# Mutating a minibinder against a Tatumella fimbrial-type adhesion domain

The binder covers a set of β-strands and neighbouring loops on a fimbrial-type adhesion domain-containing protein from Tatumella. The strands are rich in threonine and serine, while the loops add glycines, valines, a phenylalanine and a few charges.

Target sequence: MRTVFNKKKCFTLLSTTLLMSAMTAHAAKSDSATITISGVVQDTTCQFNTDIYTTTLDSVADTAFKAVGETMSIKEVLVSFTCGSDSTGVKISVAGEVNQDGTDTTAFKDFGGSTGIALRLLASNGSTVLKPSGTSSTSKITLDSNHTGTYTFKAGYVKTADVITPGSFTSVVSLSFNYN

Starting binder, 72 residues: SRVRVSSLLIYKKPDGHYVAIIRMEYDLDDPEDRAEARRIAESIKRWLIRRFGIAEEDIHVRDEREERRRRQ

Here is the predicted structure of the unmutated complex.
């Protein structure tokens, strides 16, 4: 039975062409959200190994959110950094613009065209909320024998208002080192 | 087709002043995209000035089309 479908190349080509056309129509997924996470470059003991950590969240329908405060489409963002030889460990502090849609001041502003949605930034445990106000930091990160460290942030959408207006989603997070 | 911030770089110069570079991607020939890019960049600038004390002249906004043209 399956070999007969291979002999029908005219129908197979039409079916393949239709599937490829449907897949290219779904290429509108390029309008997904972008998160830019960048470290503040300072003359300090530690330096991020790259200046820019950009990730793209998957597109999500507004109807997928059941309630204000629900998070969706969480992705991991891995950062890496190198410190001087006399460092024992470091925390990473986060900062950003506070969300202004609704009342959730723990979420990062969406600078894009969408409203009622913001960025939820989470610690590596997936549950501790990292806030934009500049008072949130990671737990102390232990350095390896080469004085390097890594940390995994988790980032996703959070519904901040009863009504979501569709549009592009863009958020930015600034990282800095905290040596206390 | 869609306006996005492709990078944000913040660094401290040796003299102690901060500089920021905002790189944007959008359709330079689309008036709606240009207006949206300006709105987003101005919102980020206000945050950078408030949070880091960066002078407005030290906040640079660059677009992807202009960067490609410079490399050509």
């Amino acid at each position: 039975m399956r070999t007969v479908f291979n002999k029908k190349k005219c129908f197979t080509l039409l079916s393949t062409t239709l599937l490829m056309s449907a897949m290219t129509a779904h290429a509108a997924k390029s309008d997904s959200a972008t998160i830019t996470i960048s470290g503040v470059v300072q003359d300090t003991t530690c330096q991020f190994n790259t200046d820019i950590y950009t990730t793209t969240l998957d597109s999500v329908a507004d109807t997928a959110f059941k309630a204000v405060g629900e998070t969706m489409s969480i992705k991991e963002v891995l950062v890496s950094f190198t410190c001087g030889s006399d460092s024992t460990g470091v925390k990473i502090s986060v900062a950003g613009e506070v969300n202004q849609d609704g009342t959730d001041t723990t979420a990062f502003k969406d600078f894009g065209g969408s409203t009622g949605i913001a960025l939820r930034l989470l610690a590596s445990n997936g549950s501790t909320v990292l806030k934009p106000s500049g008072t949130s930091s990671t737990s102390k990160i232990t350095l390896d024998s080469n004085h390097t460290g890594t940390y995994t942030f988790k980032a996703g959408y959070v519904k901040t208002a009863d009504v979501i207006t569709p549009g592009s989603f863009t958020s930015v997070v600034s990282l800095s080192f905290n040596y206390n | 087709s869609r306006v996005r911030v492709s990078s944000l770089l913040i660094y401290k110069k040796p003299d102690g002043h901060y500089v920021a570079i905002i790189r944007m991607e959008y359709d330079l020939d689309d008036p709606e995209d240009r207006a949206e890019a300006r709105r987003i960049a101005e919102s980020i600038k206000r945050w950078l000035i408030r949070r880091f004390g960066i002078a407005e002249e030290d906040i640079h906004v660059r677009d992807e089309r202009e960067e490609r043209r410079r490399r050509q």

The binder's first strand makes backbone hydrogen bonds to target Thr36, Ser38, Val41 and Thr54. Its first helix lies against target Phe111 and the stretch from Ala95 to Glu97. All structures and binding changes here are computed predictions, with nothing measured at the bench.

## 1. R4E, R50F, R51E

The R4E, R50F, R51E variant is predicted to be a severely impaired binder relative to the start. Binder Arg4 gives up its hydrogen bond to target Thr34, and binder Arg50 its salt bridge to target Glu97. Position 51 still only grazes target Ala95. The binder shifts, and its Ile10 comes off target Val40. Losing the polar links probably matters, but the mutations cannot be judged separately.

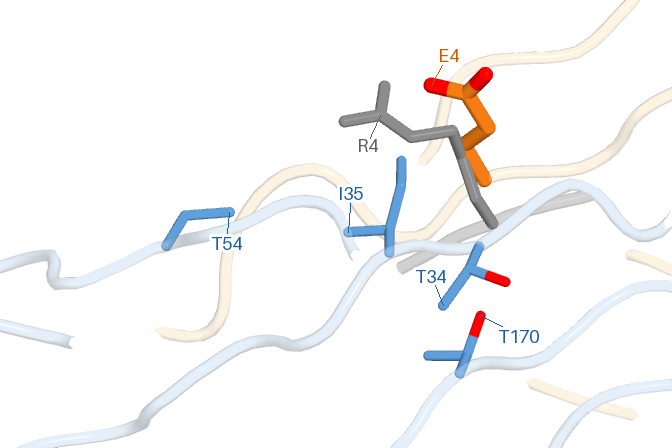
R4E near target Thr34, Ile35, Thr54 and Thr170, with the old side chain gray, the new one orange and target residues blue. These views use one predicted model apiece and draw its polar contacts as dashes; the text goes by what most predictions agree on, which may be fewer bonds.

## 2. R4V, W47L, R50Y

With R4V, W47L and R50Y, predicted binding suffers badly. The binder can no longer be placed reliably, so its new contacts are unknown. Besides replacing the same arginines at 4 and 50, this variant removes Trp47, which reaches from the helix across target Ala95, Gly96 and Glu97 and hydrogen-bonds to the Gly96 backbone. Leucine offers less surface and no side-chain donor.

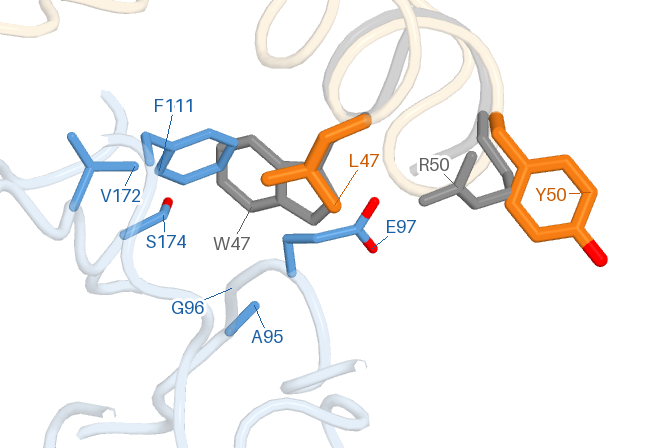
W47L and R50Y, overlaid on the earlier pose, near target Ala95, Gly96, Glu97 and Phe111.

## 3. L9Y, I10V, F52S

Carrying L9Y, I10V and F52S, the binder is expected to hold the target far less avidly. In the current lead, strand residues Leu9 and Ile10 rest against target Asp51 and Val40 respectively, and helix residue Phe52 also meets Val40. No dependable complex emerges for the variant. Shrinking the side chains around Val40 may strip its hydrophobic cover, though L9Y could contribute too.

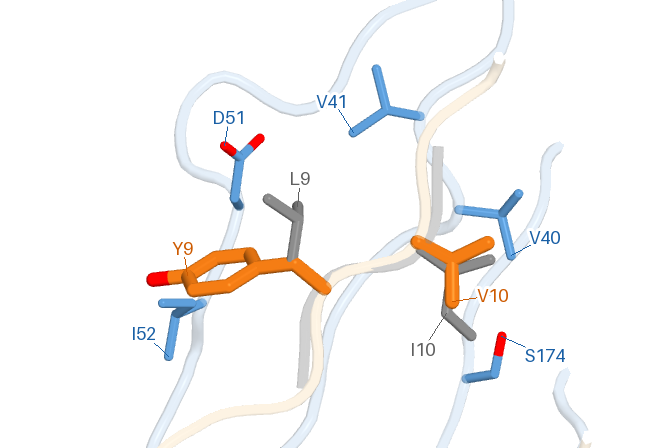
I10V and L9Y, superimposed on the earlier pose, beside target Val40, Val41, Asp51 and Ile52.

## 4. S43W

The S43W variant is predicted to lose much of its affinity. Binder Ser43 sits on the helix face directly against target Phe111, and with tryptophan there the docking becomes uncertain. The likely reading is that this spot has too little room for an indole ring.

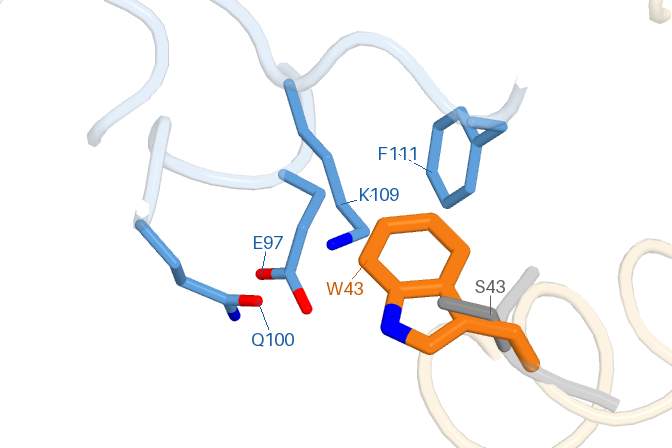
S43W, placed on the earlier pose, with target Glu97, Gln100, Lys109 and Phe111.

## 5. I44R

The model suggests that I44R leaves affinity far lower than before. Binder Ile44 also leans on target Phe111, and the arginine variant finds no convincing placement. A charged group is probably costly to bury where a branched hydrocarbon meets an aromatic ring.

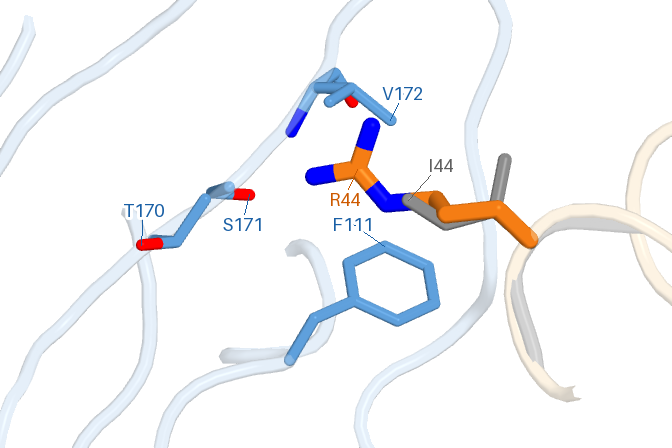
I44R, overlaid on the earlier pose, near target Phe111, Thr170, Ser171 and Val172.

## 6. F52L

For F52L, the computed verdict is a greatly impaired binder. The mutation removes the ring that lies against target Val40, and the complex becomes poorly defined. Since leucine is also nonpolar, hydrophobicity alone seems insufficient here: the reach or flat shape of an aromatic ring may be needed.

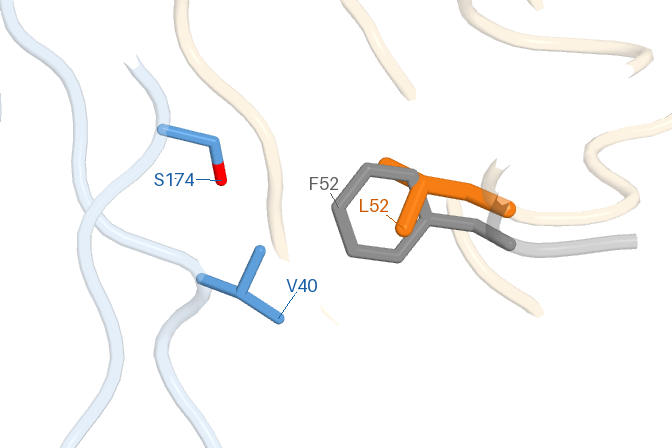
F52L beside target Val40 and Ser174.

## 7. I10L, E36Q, R51K

Modelled binding suffers heavily under I10L, E36Q and R51K. In the current lead, Ile10 contacts target Val40 and pairs its backbone with target Val41, Glu36 hydrogen-bonds to the backbone of target Gly113, and Arg51 skims target Ala95. Each mutation looks conservative, yet together they leave no trustworthy pose. Isoleucine's β-branch suits a strand, so its loss is one possible cause.

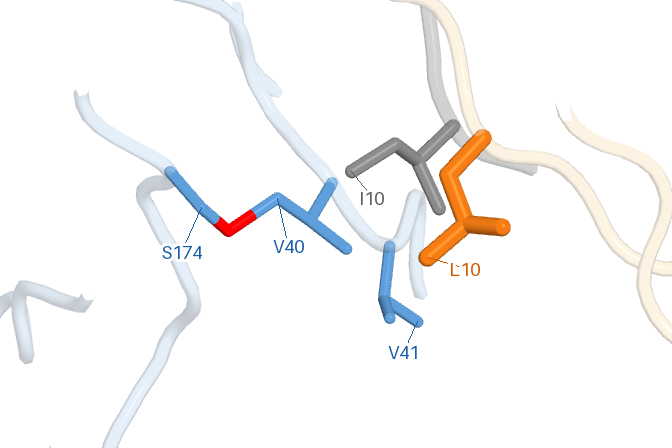
I10L with target Val40, Val41 and Ser174.

## 8. Y11T, E36K, R39K

With Y11T, E36K and R39K, the prediction is that the binder may well bind less avidly. Binder Thr11 keeps the tyrosine's contact with target Val41, but neither lysine settles on the target. Gone are the hydrogen bonds from binder Glu36 and Arg39 to the backbone of the target's Phe111 to Gly113 loop. This points toward the helix mutations without isolating them.

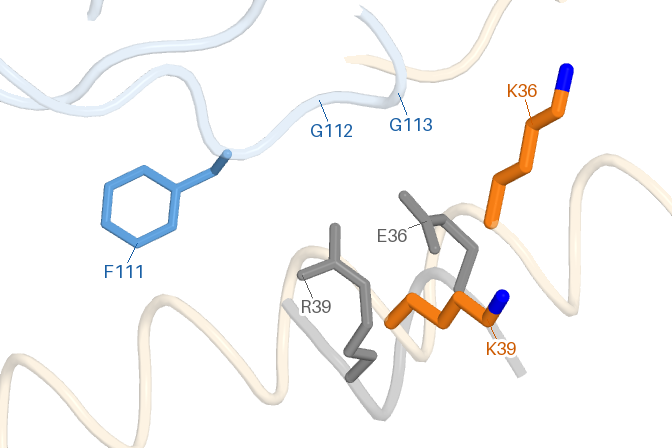
R39K and E36K next to target Phe111, Gly112 and Gly113.

## 9. I10M, R50Y

The I10M, R50Y variant is expected to lose a great deal of affinity. Its placement is too uncertain to read contacts from. Tyrosine cannot reproduce the salt bridge from binder Arg50 to target Glu97, and flexible methionine may fit target Val40 less well than isoleucine. Either could be responsible.

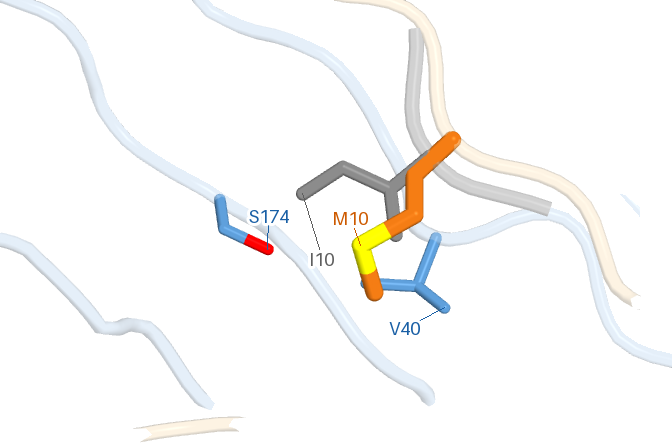
I10M, superimposed on the earlier pose, near target Val40 and Ser174.

## 10. S6Q

The model suggests that S6Q leaves affinity about where it was. Binder Ser6 has a backbone hydrogen bond with target Thr54, whereas Gln6 only brushes target Ile52 and Thr54. That bond appears dispensable. The mutation is not kept.

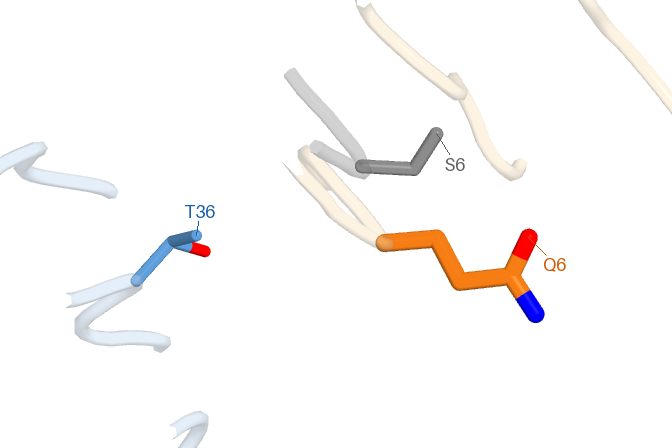
S6Q beside target Thr36.

## 11. V5T, L8M, Y18W

The predicted verdict on V5T, L8M and Y18W is an impaired binder. Binder Met8 preserves leucine's contacts with target Ser38 and Val172. Position 5, however, loses its backbone bond to target Thr36 and its packing against Thr170 and Val172, and merely grazes Thr34. On the binder's second strand, position 18 stays peripheral.

The pose shifts: binder Glu36 gains a hydrogen bond to target Ser168, but binder Ile10 leaves target Val40 and binder Trp47 loses its bond to target Gly96. A hydroxyl in place of a valine methyl is a plausible but unproven trigger.

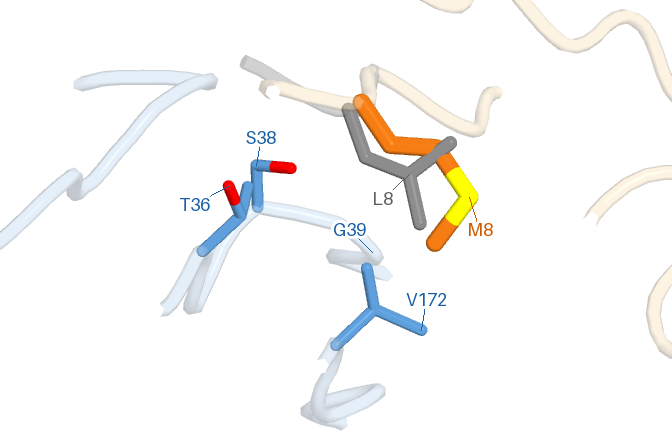
L8M, with the old binder aligned to the new pose, near target Thr36, Ser38, Gly39 and Val172.

## 12. R2L, K12P, E36A

With R2L, K12P and E36A, computed binding suffers sharply. No reliable complex forms. Binder Arg2, in a loop, has no lasting contact to lose, but binder Lys12 pairs backbone to backbone with target Val41. Proline lacks an amide hydrogen and fits strands poorly, so it may break that pairing. Ala36 also lacks the carboxylate that can bond to target Gly113.

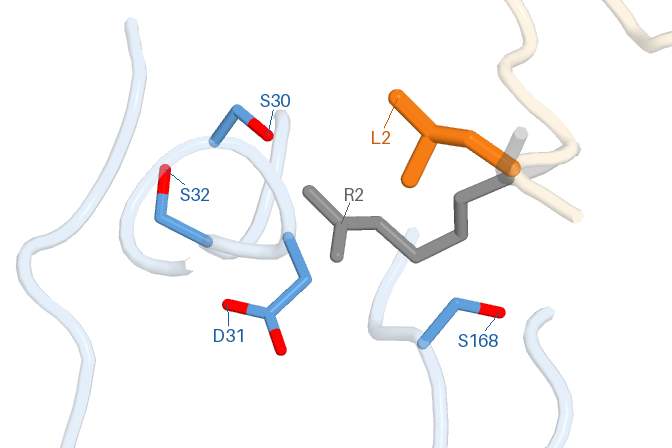
R2L, placed on the earlier pose, near target Ser30, Asp31, Ser32 and Ser168.

## 13. W47F

With W47F, the binder is predicted to bind far less avidly. Its position on the target becomes unclear. Phenylalanine remains aromatic, but has less surface for target Ala95 through Glu97 and no ring NH for the Gly96 backbone. Tryptophan's size, its donor or both appear important.

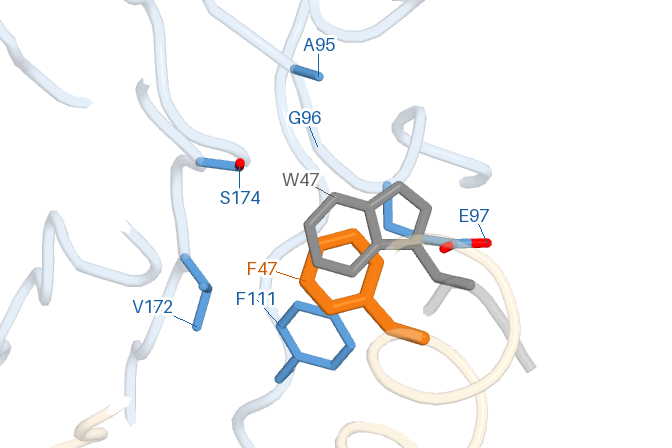
W47F among target Ala95, Gly96, Glu97, Phe111 and Val172.

## 14. L28P, R51F

The L28P, R51F variant is predicted to gain affinity, and it replaces the starting design as the current lead. Where binder Arg51 hardly reaches target Ala95, Phe51 sits against both Ala95 and Gly134. Binder Leu8 also adds packing on target Ser38. Small residues let a flat ring approach closely, which may explain the gain. Binder Pro28, like the leucine before it, makes no stable contact, but could help by stiffening its loop.

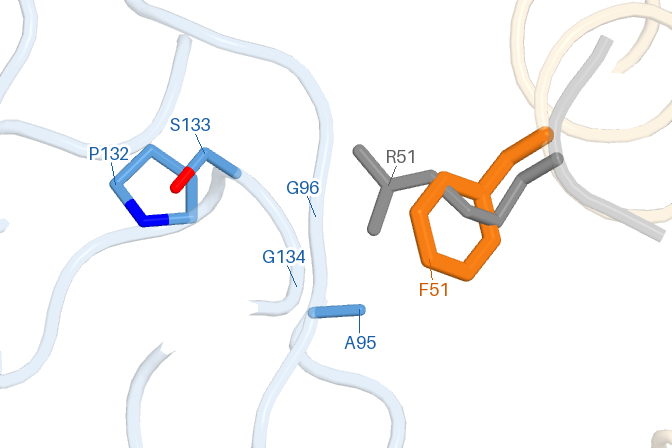
R51F near target Ala95, Gly96, Pro132, Ser133 and Gly134.

## 15. S7A

The model suggests that S7A leaves affinity higher than in the current lead, so it is carried forward. Both serine and alanine at this strand position contact target Ile52, and dropping the hydroxyl probably suits that nonpolar neighbour. Elsewhere, binder Val3 gains a backbone hydrogen bond to target Ser32 and binder Glu36 bonds to target Ser168, while the link from binder Ser6 to target Thr54 lapses.

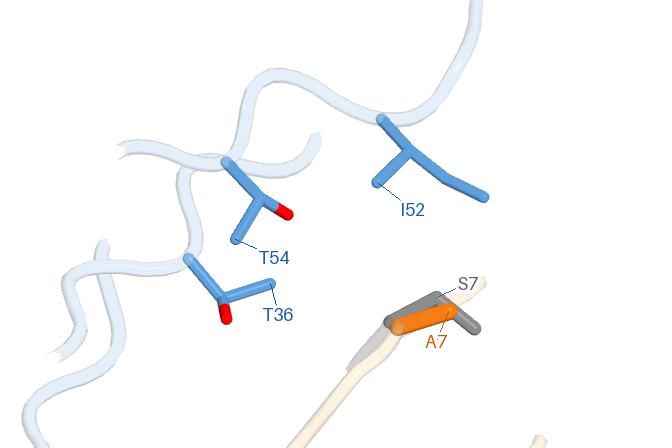
S7A with target Thr36, Ile52 and Thr54.

## 16. P14K, S43G, F52Y

For P14K, S43G and F52Y, the computed verdict is an improved binder, and all three join the current lead. Loop residue Lys14 reaches target Asp43, where proline makes no lasting contact; the charges are complementary, though only packing is seen. Binder Gly43 eases away from target Phe111. Binder Tyr52 trades phenylalanine's packing on target Val40 and Ser174 for a hydrogen bond to Ser174, while keeping an aromatic ring.

Binder Ser6 also regains its bond to target Thr54, and binder Ile44 now meets target Val172. No single mutation can take the credit.

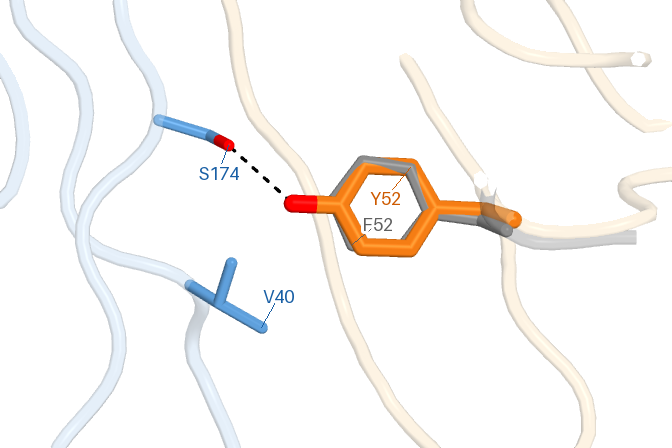
F52Y beside target Val40 and Ser174.

## 17. Y11R, R38E, E64D

Predicted binding is essentially unaffected by Y11R, R38E and E64D, and they are not kept. Binder Arg11 lies against target Val41 as tyrosine and threonine do, suggesting an undemanding contact. Binder positions 38 and 64 do not engage the target before or after. The bond from binder Ser6 to target Thr54 again disappears without evident cost.

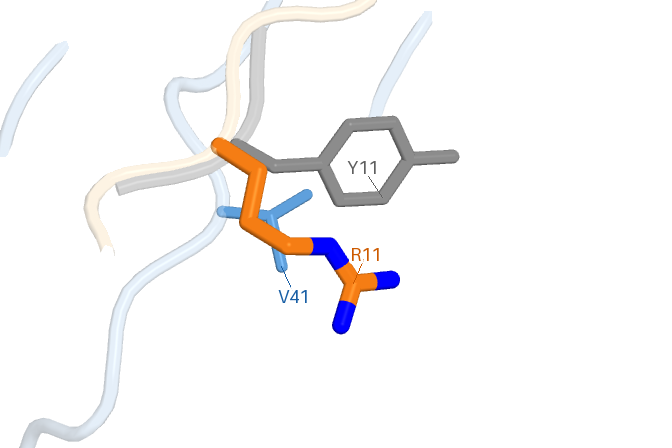
Y11R next to target Val41.

## 18. V3R

With V3R, the binder is expected to bind much less avidly, and the current lead stands. Loop residue Val3 has a backbone hydrogen bond to target Ser32, whereas Arg3 holds no contact and the binder docks differently. Arginine could in principle make the same backbone bond, so the contacts alone do not explain so large a change.

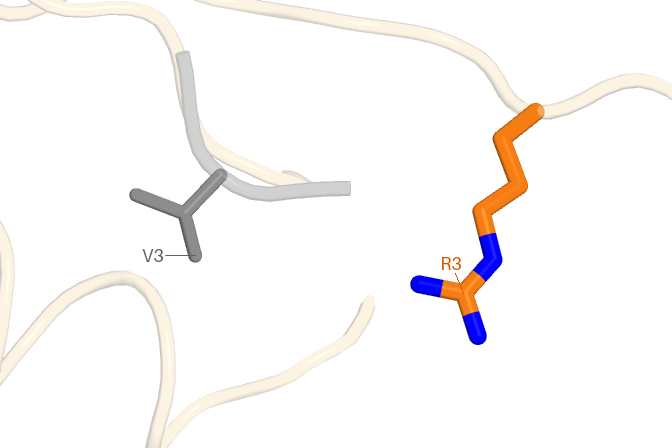
V3R, with the old binder aligned to the new pose and no target residue near enough to draw.

## The resulting design

The best design comes from variant 16 and carries S7A, P14K, L28P, S43G, R51F and F52Y. It is predicted to bind far better than the start, with a confidently modelled interface.

Final sequence: SRVRVSALLIYKKKDGHYVAIIRMEYDPDDPEDRAEARRIAEGIKRWLIRFYGIAEEDIHVRDEREERRRRQ

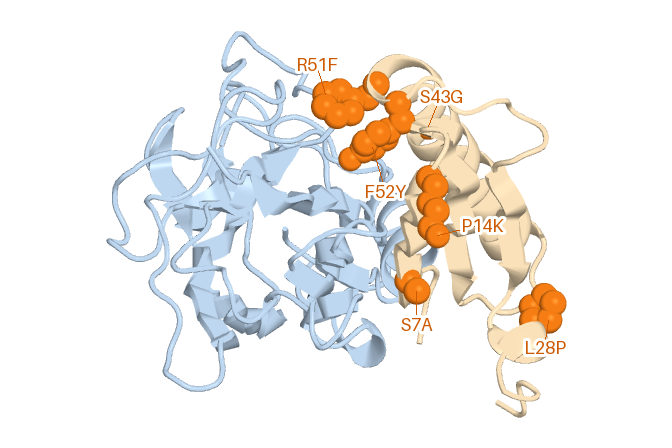
The whole final complex, with the target pale blue, the binder pale orange and side chains that differ from the start as orange spheres.

## What this target wants from a binder

The predictions favor a binder strand whose backbone bonds along the target from Ser32 to Val41. Its preferred side chains are compact and nonpolar: Val3, Ala7 against target Ile52 and, on evidence from combined mutations only, Val5 and Ile10. Binder positions 6 and 11 appear more forgiving.

On the helix, they favor a small residue at 43 and hydrophobic Ile44 beside target Phe111, tryptophan at 47 over target Gly96, and an aromatic ring at 52. Binder Phe51 against target Ala95 and Gly134, and binder Tyr52 bonded to target Ser174, each belong to a favorable combination. Polar links surround this core: binder Arg50 to target Glu97, binder Glu36 to target Ser168, and binder Asp30 and Asp33 to target Lys29.

The predictions argue most clearly against arginine at 3 or 44, tryptophan at 43, phenylalanine at 47 and leucine at 52. Proline in the pairing strand and replacements of binder Arg4, Glu36 or Arg50 also look risky, although none is tested alone.